Nanobody design against a Marasmiaceae Asp/Glu/hydantoin racemase

A glutamate on a helix, with its charge right beside a patch of leucine, isoleucine and proline, is the most distinctive residue of this site. The target is an Asp/Glu/hydantoin racemase from Marasmiaceae, and the binder is a nanobody (VHH). All structures and binding effects described here are computed, and only experiments could confirm them.

Target sequence: MSTIHILIINPNTTQSMTESLKSSISVPSDVTVDYFTAPQSEGGIASINSPSDAHLSATHCLPHLLPLLDEDKYDGFLVACYSEHPLVGILATEIQAKKRKKRAHVIGIFEASVLTALGLLSSYPPSLKAKWGIVSTGKIWEEALSTGVTNFLGTQTSPTTFAGVETTGLFRG

Starting nanobody: EVQLVESGGGLVQAGESLRLSCAASGSTSPILEAGWYRQPPGKQREGVAAIYGETMTFYAESVKGRFAISKANAKNTVYLQMNSLRPEDTAVYYCKVLRGRKVYWGQGTQVTVSS

Co-folded model of the target and the binder:
């Protein structure tokens, strides 16, 4: 049985966020995980606090991630960002464009959490009309996260099962 | 070796426009990603705009709607159109280009916006 190799990508330059992921993640014995932290070099983003930060972190990380895509080592790439992150689409595009021996897939924590929420809802009877939603810190995220849900699910409007985004008004760097 | 030549900076008044150019030479590899960064007086360099591939563009919130990045592949040149300039846009502007798996930086061009 082949070992599955996953790269977890922290698009922030803050190493302690990567250490938090390491301490929180448990994987099956046939999975190995490597971790990437955005380099401290100029242009790096310490904490993603807005959609603009996510975009700039993507441009900062890309040249450092391309060699890792070339290694043909990884079966999957997880972008560790709790909002839609441009690296998911960019890395998927680069993987599709390359002639790799090994197929690889890219997903973000945001997308994975949406899928998980939908999966959990499927266990409820349809008569309950159960819904799911997002709680976030800053109002700047309210529209961005809502748009991210509709983009990921491929709809023109909010899905009927999506209750929307609520924000706390707190902002932490 | 890749060489980056930036041009188009200068002194303008608030509300006016400038167009920055960054011409890349040396390599035959296409520009995969390019961007503009700026360093305001006494501050750290910050990202302004980037373009990935042909049409995927990114902007800092402070310039969104006023600045436009573009790329002319036939000329290996990246542009930044800066409209409705403000004194806060005063900075040295740097071009960054990702080509052949390597990142290259320009020398910088001064943009000064007077009130």
């Amino acid at each position: 049985m082949s070992t599955i190799h996953i790269l977890i990508i922290n698009p922030n330059t803050t190493q302690s966020m990567t250490e938090s992921l390491k301490s929180s993640i448990s994987v099956p014995s046939d999975v190995t995980v490597d971790y990437f932290t955005a380099p401290q070099s100029e242009g790096g983003i310490a904490s993603i606090n807005s959609p603009s930060d996510a975009h700039l972190s993507a441009t900062h990380c890309l040249p450092h991630l391309l060699p890792l895509l070339d290694e043909d080592k990884y079966d999957g790439f997880l972008v560790a960002c709790y909002s839609e992150h441009p690296l998911v689409g960019i890395l998927a595009t680069e993987i599709q464009a390359k002639k790799r021996k090994k197929r690889a897939h890219v997903i973000g924590i945001f997308e994975a959490s949406v899928l998980t929420a939908l999966g959990l809802l499927s266990s409820y009877p349809p008569s309950l009309k159960a819904k799911w939603g997002i709680v976030s810190t800053g109002k700047i995220w309210e529209e961005a996260l809502s748009t991210g849900v509709t983009n990921f699910l491929g709809t023109q409007t909010s899905p009927t099962t999506f209750a929307g985004v609520e924000t706390t008004g707190l902002f932490r760097g | 070796e890749v060489q980056l030549v930036e041009s188009g900076g200068g002194l303008v008044q608030a509300g006016e426009s400038l167009r920055l150019s960054c011409a890349a030479s040396g390599s035959t590899s296409p520009i995969l990603e390019a961007g503009w960064y700026r360093q305001p007086p006494g501050k750290q360099r910050e990202g302004v705009a980037a373009i990935y591939g042909e049409t995927m563009t990114f902007y800092a919130e402070s310039v969104k709607g006023r600045f436009a990045i573009s790329k002319a592949n036939a000329k290996n040149t990246v542009y930044l159109q800066m409209n409705s300039l403000r004194p806060e846009d005063t900075a040295v502007y740097y071009c960054k280009v990702l080509r052949g798996r390597k990142v290259y930086w320009g020398q910088g061009t001064q943009v000064t916006v007077s009130s």

Numbering is sequential along each chain and follows no antibody scheme. In the starting model, that glutamate, target E94, meets binder L32 in CDR1 and Y52 in CDR2. The binder's CDR2 also covers target T59, P86 and I90, while CDR3 lies along target L62, P63, L66 and D70. From the framework, binder R45 pairs with target E42, and binder E61 hydrogen-bonds to target S52. Each variant is made from the best design so far, the incumbent, and compared with it.

E33L, in CDR1, has a positive predicted effect and is carried forward. The binder's glutamate rests against target T59, and the leucine keeps that contact while also reaching target P63. The likely benefit is that a nonpolar side chain replaces a charge that has no evident partner and is costly to shield from water.

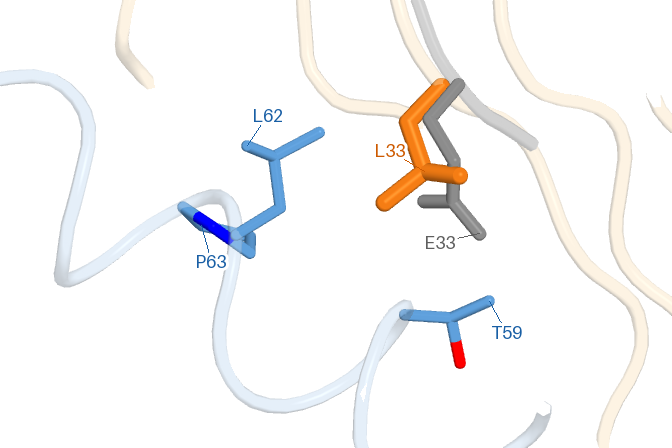
Binder edit E33L, with the old side chain in gray, the new one in orange, and target T59, L62 and P63 in blue. Throughout, dashed lines are the polar contacts of just the one model drawn; the text counts only contacts that most of the models share.

G53R, in CDR2, is favored by the calculation and joins E33L in the incumbent. The glycine makes no lasting contact, whereas the arginine forms a salt bridge with target E94. A long, positively charged side chain probably suits this spot because it can reach the carboxylate without displacing its other partners.

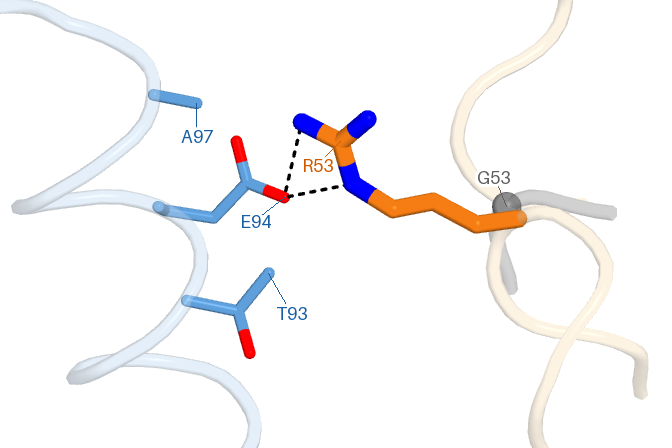
Binder edit G53R, shown with target T93, E94 and A97.

Y52H, also in CDR2, is predicted to be highly damaging. The tyrosine lies against target L62, I90 and E94 and hydrogen-bonds to E94. Histidine keeps the contacts with I90 and E94, including the hydrogen bond, but trades L62 for target T93, while binder M56 picks up target G89. This suggests that the hydrogen bond alone is not enough, and that the larger ring's fit across the nonpolar patch matters.

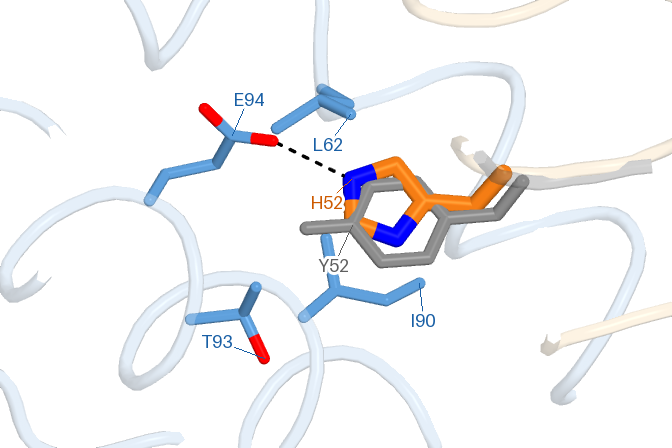
Binder edit Y52H, shown with target L62, I90, T93 and E94.

L32T/L33E/R99I/V103L underperforms by a wide margin in silico. In the incumbent, binder L32, L33 and V103 touch target E94, T59 and P63 respectively, and binder R99 has no stable partner. The variant cannot be placed reliably on the target, so its contacts are unknown. Returning the charge to binder position 33 plausibly contributes, but the four edits cannot be separated.

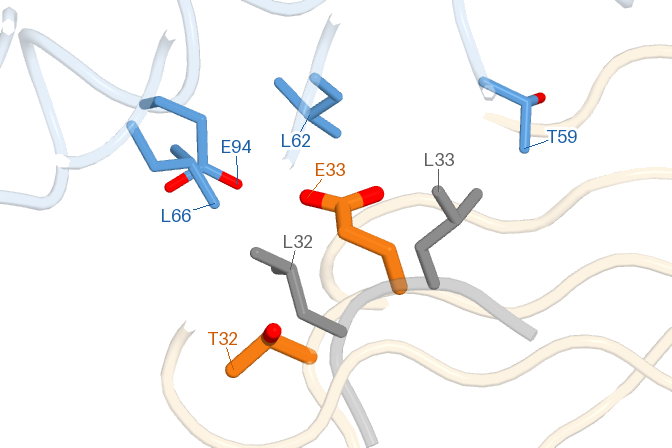
Binder edits L33E and L32T, shown with target T59, L62, L66 and E94.

Y52R is expected to reduce affinity sharply. The modelled complex becomes too uncertain to show what replaces the tyrosine's contacts. Arginine could in principle pair with target E94, but a flexible, charged chain is probably a poor substitute for a ring lying against target L62 and I90.

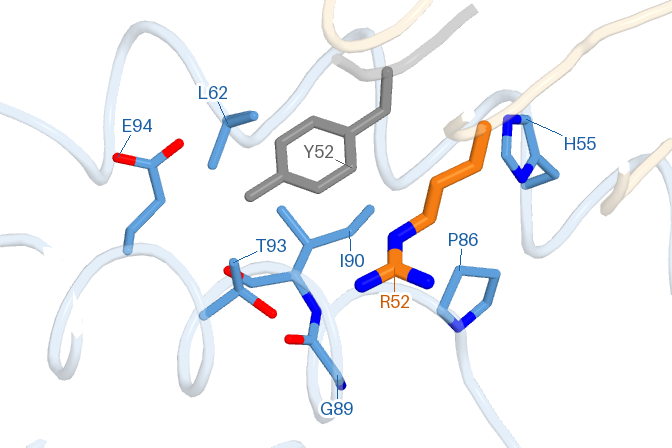
Binder edit Y52R, with surrounding target residues including L62, I90, T93 and E94.

P30N, in CDR1, is predicted to be neutral, and the incumbent stays. Neither proline nor asparagine holds a contact with the target here, which fits the lack of change. Binder L98 loses its contact with target L62 at no apparent cost.

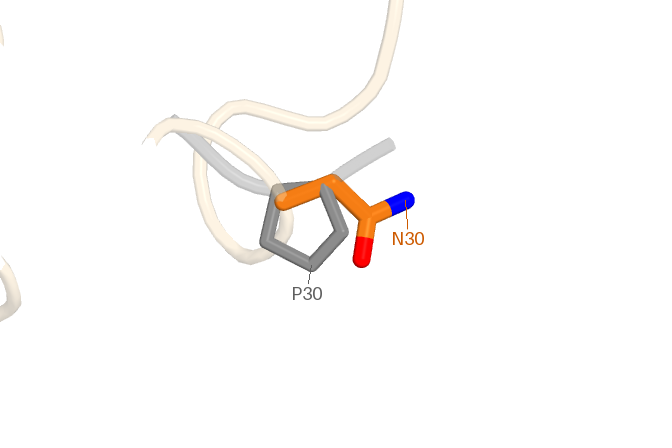
Binder edit P30N, with no target residue near enough to be drawn.

For L33V/Y52F/Y59R/R101F, the predicted effect is strongly negative, and no dependable binding arrangement emerges. Phenylalanine at binder position 52 lacks the hydroxyl that can bond to target E94, and at binder position 101 it cannot form the salt bridge with target D70. The other edits shorten the side chain facing target T59 and change the residue whose backbone bonds to target S52. Any of these could contribute.

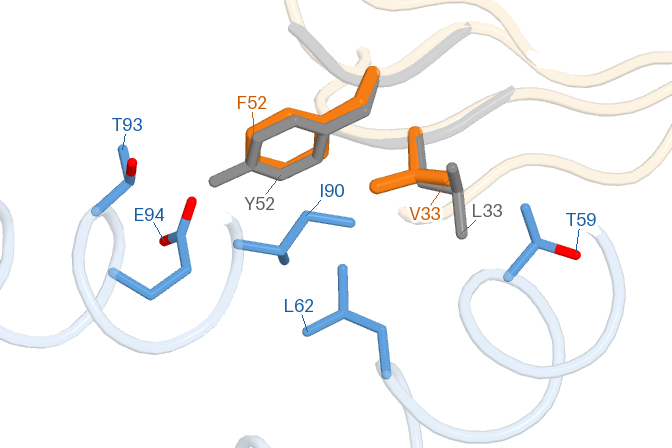
Binder edits Y52F and L33V, laid onto the earlier design's pose, with target T59, L62, I90, T93 and E94.

S29D, in CDR1, is predicted to be tolerated but brings no gain, so it is not kept. Neither the serine nor the aspartate engages the target, and the added negative charge seems to lie too far from the interface to matter.

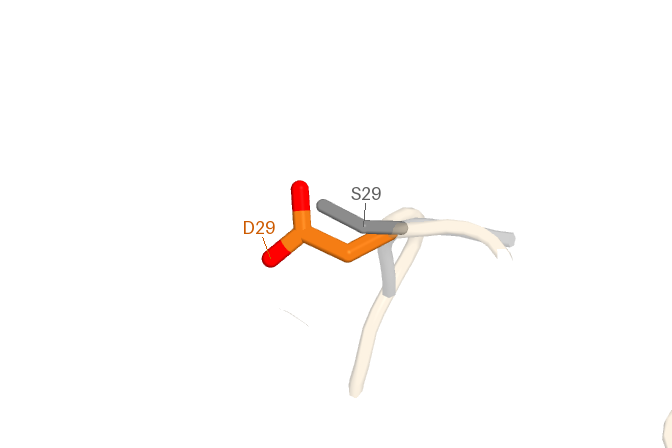
Binder edit S29D, with no target residue close enough to appear.

Y52N is heavily disfavored by the calculation, which finds no convincing placement for the nanobody. Asparagine can form hydrogen bonds, but it is short and polar. It probably cannot span the space from target L62 and I90 to E94 as the tyrosine does.

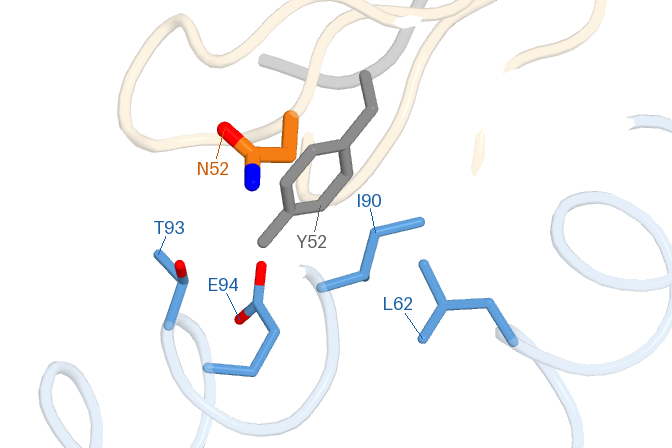
Binder edit Y52N, shown with target L62, I90, T93 and E94.

L98Y, in CDR3, is expected to reduce affinity greatly. The leucine sits against target L62 and P63, while the tyrosine variant yields no trustworthy model of the complex. One reasonable inference is that a long, rigid ring does not fit where a compact aliphatic side chain meets this helix.

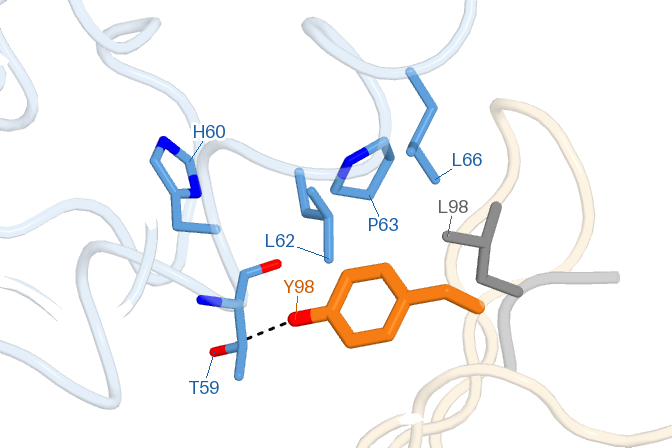
Binder edit L98Y, shown with target T59, H60, L62, P63 and L66.

L32F, in CDR1, underperforms severely in silico. The leucine touches target E94, but the phenylalanine lies against target L66 instead. Binder L33 gains contact with target P63, while binder F58 loses target P86 and binder L98 loses target L62. These scattered changes suggest that the bulkier ring alters how the whole binding face sits.

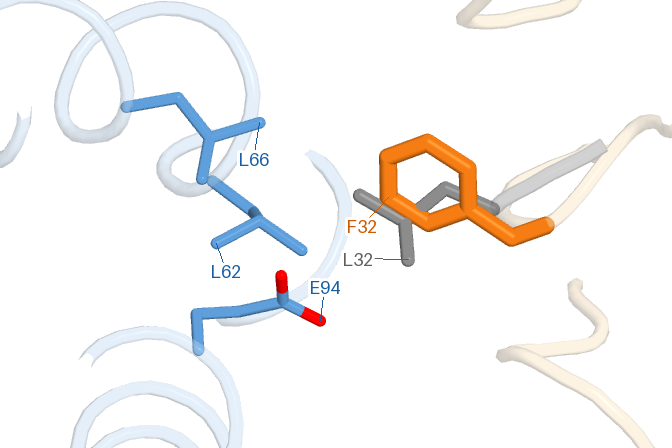
Binder edit L32F, shown with target L62, L66 and E94.

L33Y has a large negative predicted effect. The tyrosine keeps the leucine's contact with target T59 and adds hydrogen bonds to T59 and the backbone of target H55. Binder Y37 also gains target L56 and T59, and binder Y52 gains target T93. However, packing is lost between binder R45 and target E42, binder A50 and target T59, and binder Y52 and target L62. The large ring seems to force a rearrangement that the new hydrogen bonds do not repay.

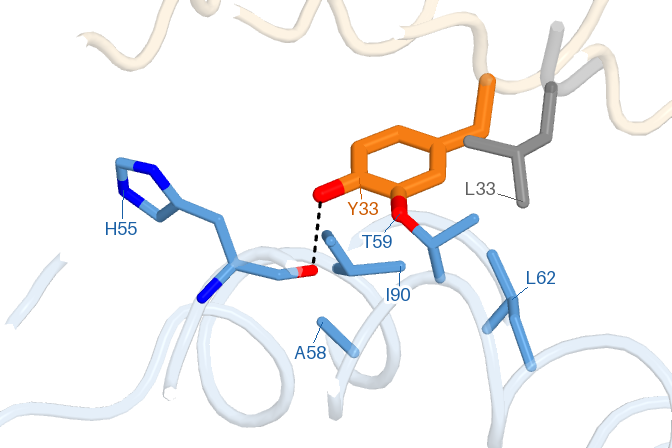
Binder edit L33Y, shown with target H55, A58, T59, L62 and I90.

Y52V/M56L/Y59H/V103T is predicted to be very damaging and leaves the nanobody's position unresolved. The original binder residues reach across the site: Y52 to target L62, I90 and E94, M56 to target I90, Y59 to target S52, and V103 to target P63. Given the single edits at binder position 52, losing that tyrosine could be enough, though this variant does not isolate it.

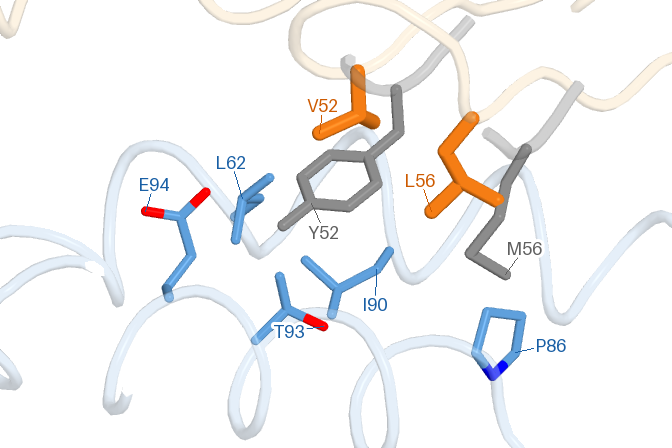
Binder edits Y52V and M56L, shown with target L62, P86, I90, T93 and E94.

Y52I is strongly disfavored by the calculation, and its contacts cannot be read with confidence. Isoleucine is chemically suited to target L62 and I90, but it lacks the tyrosine's flat ring and reach and cannot hydrogen-bond to target E94. Nonpolar character alone appears insufficient here.

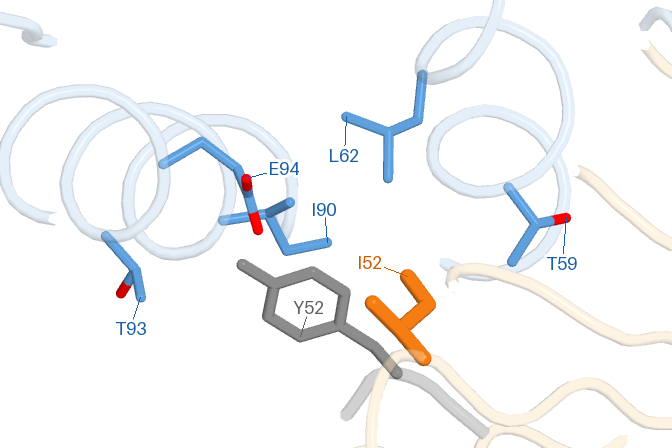
Binder edit Y52I, shown with target T59, L62, I90, T93 and E94.

With L32A, the predicted effect is negative, though less so than with L32F. The leucine's contact with target E94 disappears, and alanine finds no replacement. Together, the two variants suggest that binder position 32 suits a side chain of intermediate size.

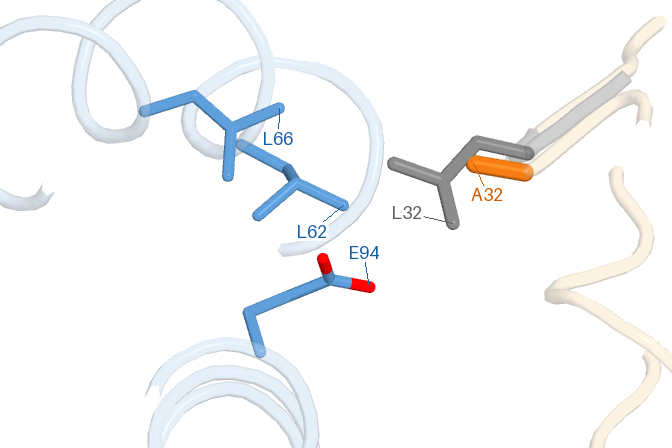
Binder edit L32A, shown with target L62, L66 and E94.

T28I/P30N/L32I/M56Q is predicted to be advantageous, and all four edits enter the incumbent. Binder positions 28 and 30 have no persistent target contact before or after. Where binder L32 rests on target E94, I32 only grazes target L62, L66 and E94, and binder Q56 just brushes target I90, against which M56 was packed. The contacts do not explain the gain. P30N was neutral alone, and no single edit can be credited.

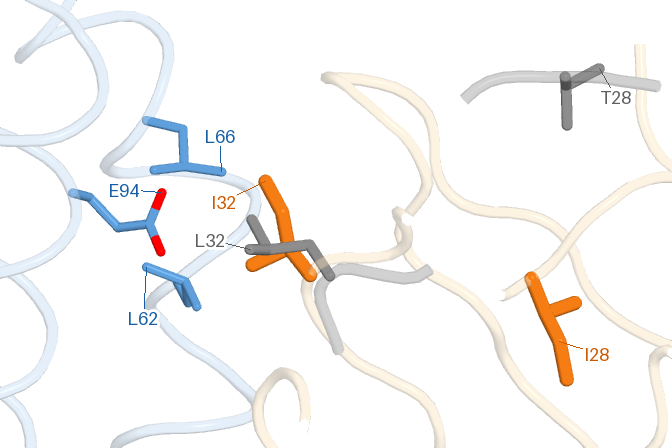
Binder edits L32I and T28I, shown with target L62, L66 and E94.

F58Y, in CDR2, performs about the same as the incumbent in silico and is not adopted. Both rings lie against target H55, T59, P86 and I90, and binder I32 now settles against target L66. The shared aromatic ring presumably does the work, since the added hydroxyl finds no hydrogen-bond partner on the target.

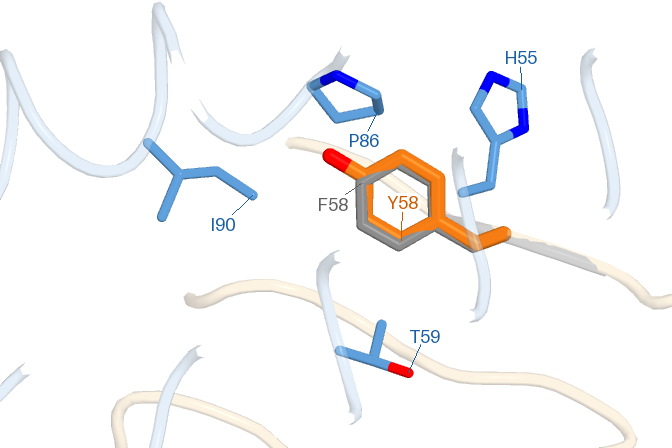
Binder edit F58Y, shown with target H55, T59, P86 and I90.

The best design overall carries T28I/P30N/L32I/E33L/G53R/M56Q. It far outperforms the starting nanobody in silico, and its interface is predicted with moderate confidence.

Final nanobody: EVQLVESGGGLVQAGESLRLSCAASGSISNIILAGWYRQPPGKQREGVAAIYRETQTFYAESVKGRFAISKANAKNTVYLQMNSLRPEDTAVYYCKVLRGRKVYWGQGTQVTVSS

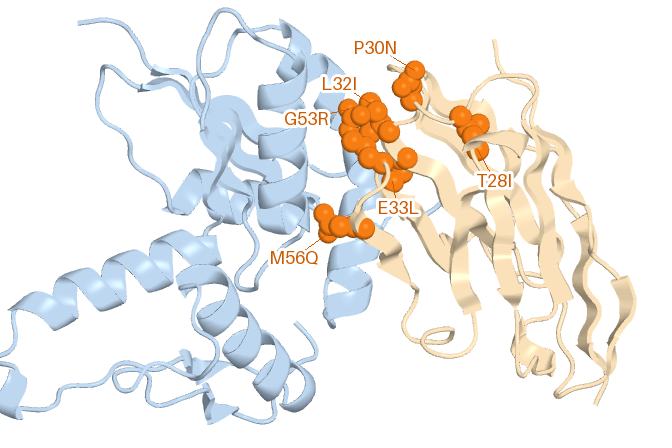
The whole final complex, with the target in pale blue, the binder in pale orange, and side chains that differ from the start as orange spheres.

The predictions favor a binder that covers the target's nonpolar patch with aromatic rings from CDR2. Binder Y52 spans target L62, I90 and E94, and in the final model it hydrogen-bonds to both E94 and the backbone of I90. Histidine, arginine, asparagine and isoleucine are all strongly disfavored in its place, while phenylalanine and valine appear only in combinations, which also fare poorly. Binder position 58, against target H55, T59, P86 and I90, accepts either phenylalanine or tyrosine.

Around these rings, the predictions favor medium-sized aliphatic side chains on the binder: leucine at 33 against target T59, leucine at 98 against target P63, and leucine or possibly isoleucine at 32. Charge is favored where it has a partner, as with binder R53 and target E94. The final model also pairs binder R45 with target E42 and binder R101 with target D70, and places hydrogen bonds from binder Y59, E61 and K64 on target S52, although no single edit tests these. Binder positions 29 and 30 tolerate the polar replacements tried. The changes to avoid on the binder are replacing Y52, putting aromatic bulk at 32, 33 or 98, trimming 32 to alanine, and leaving an unpaired acid at 33.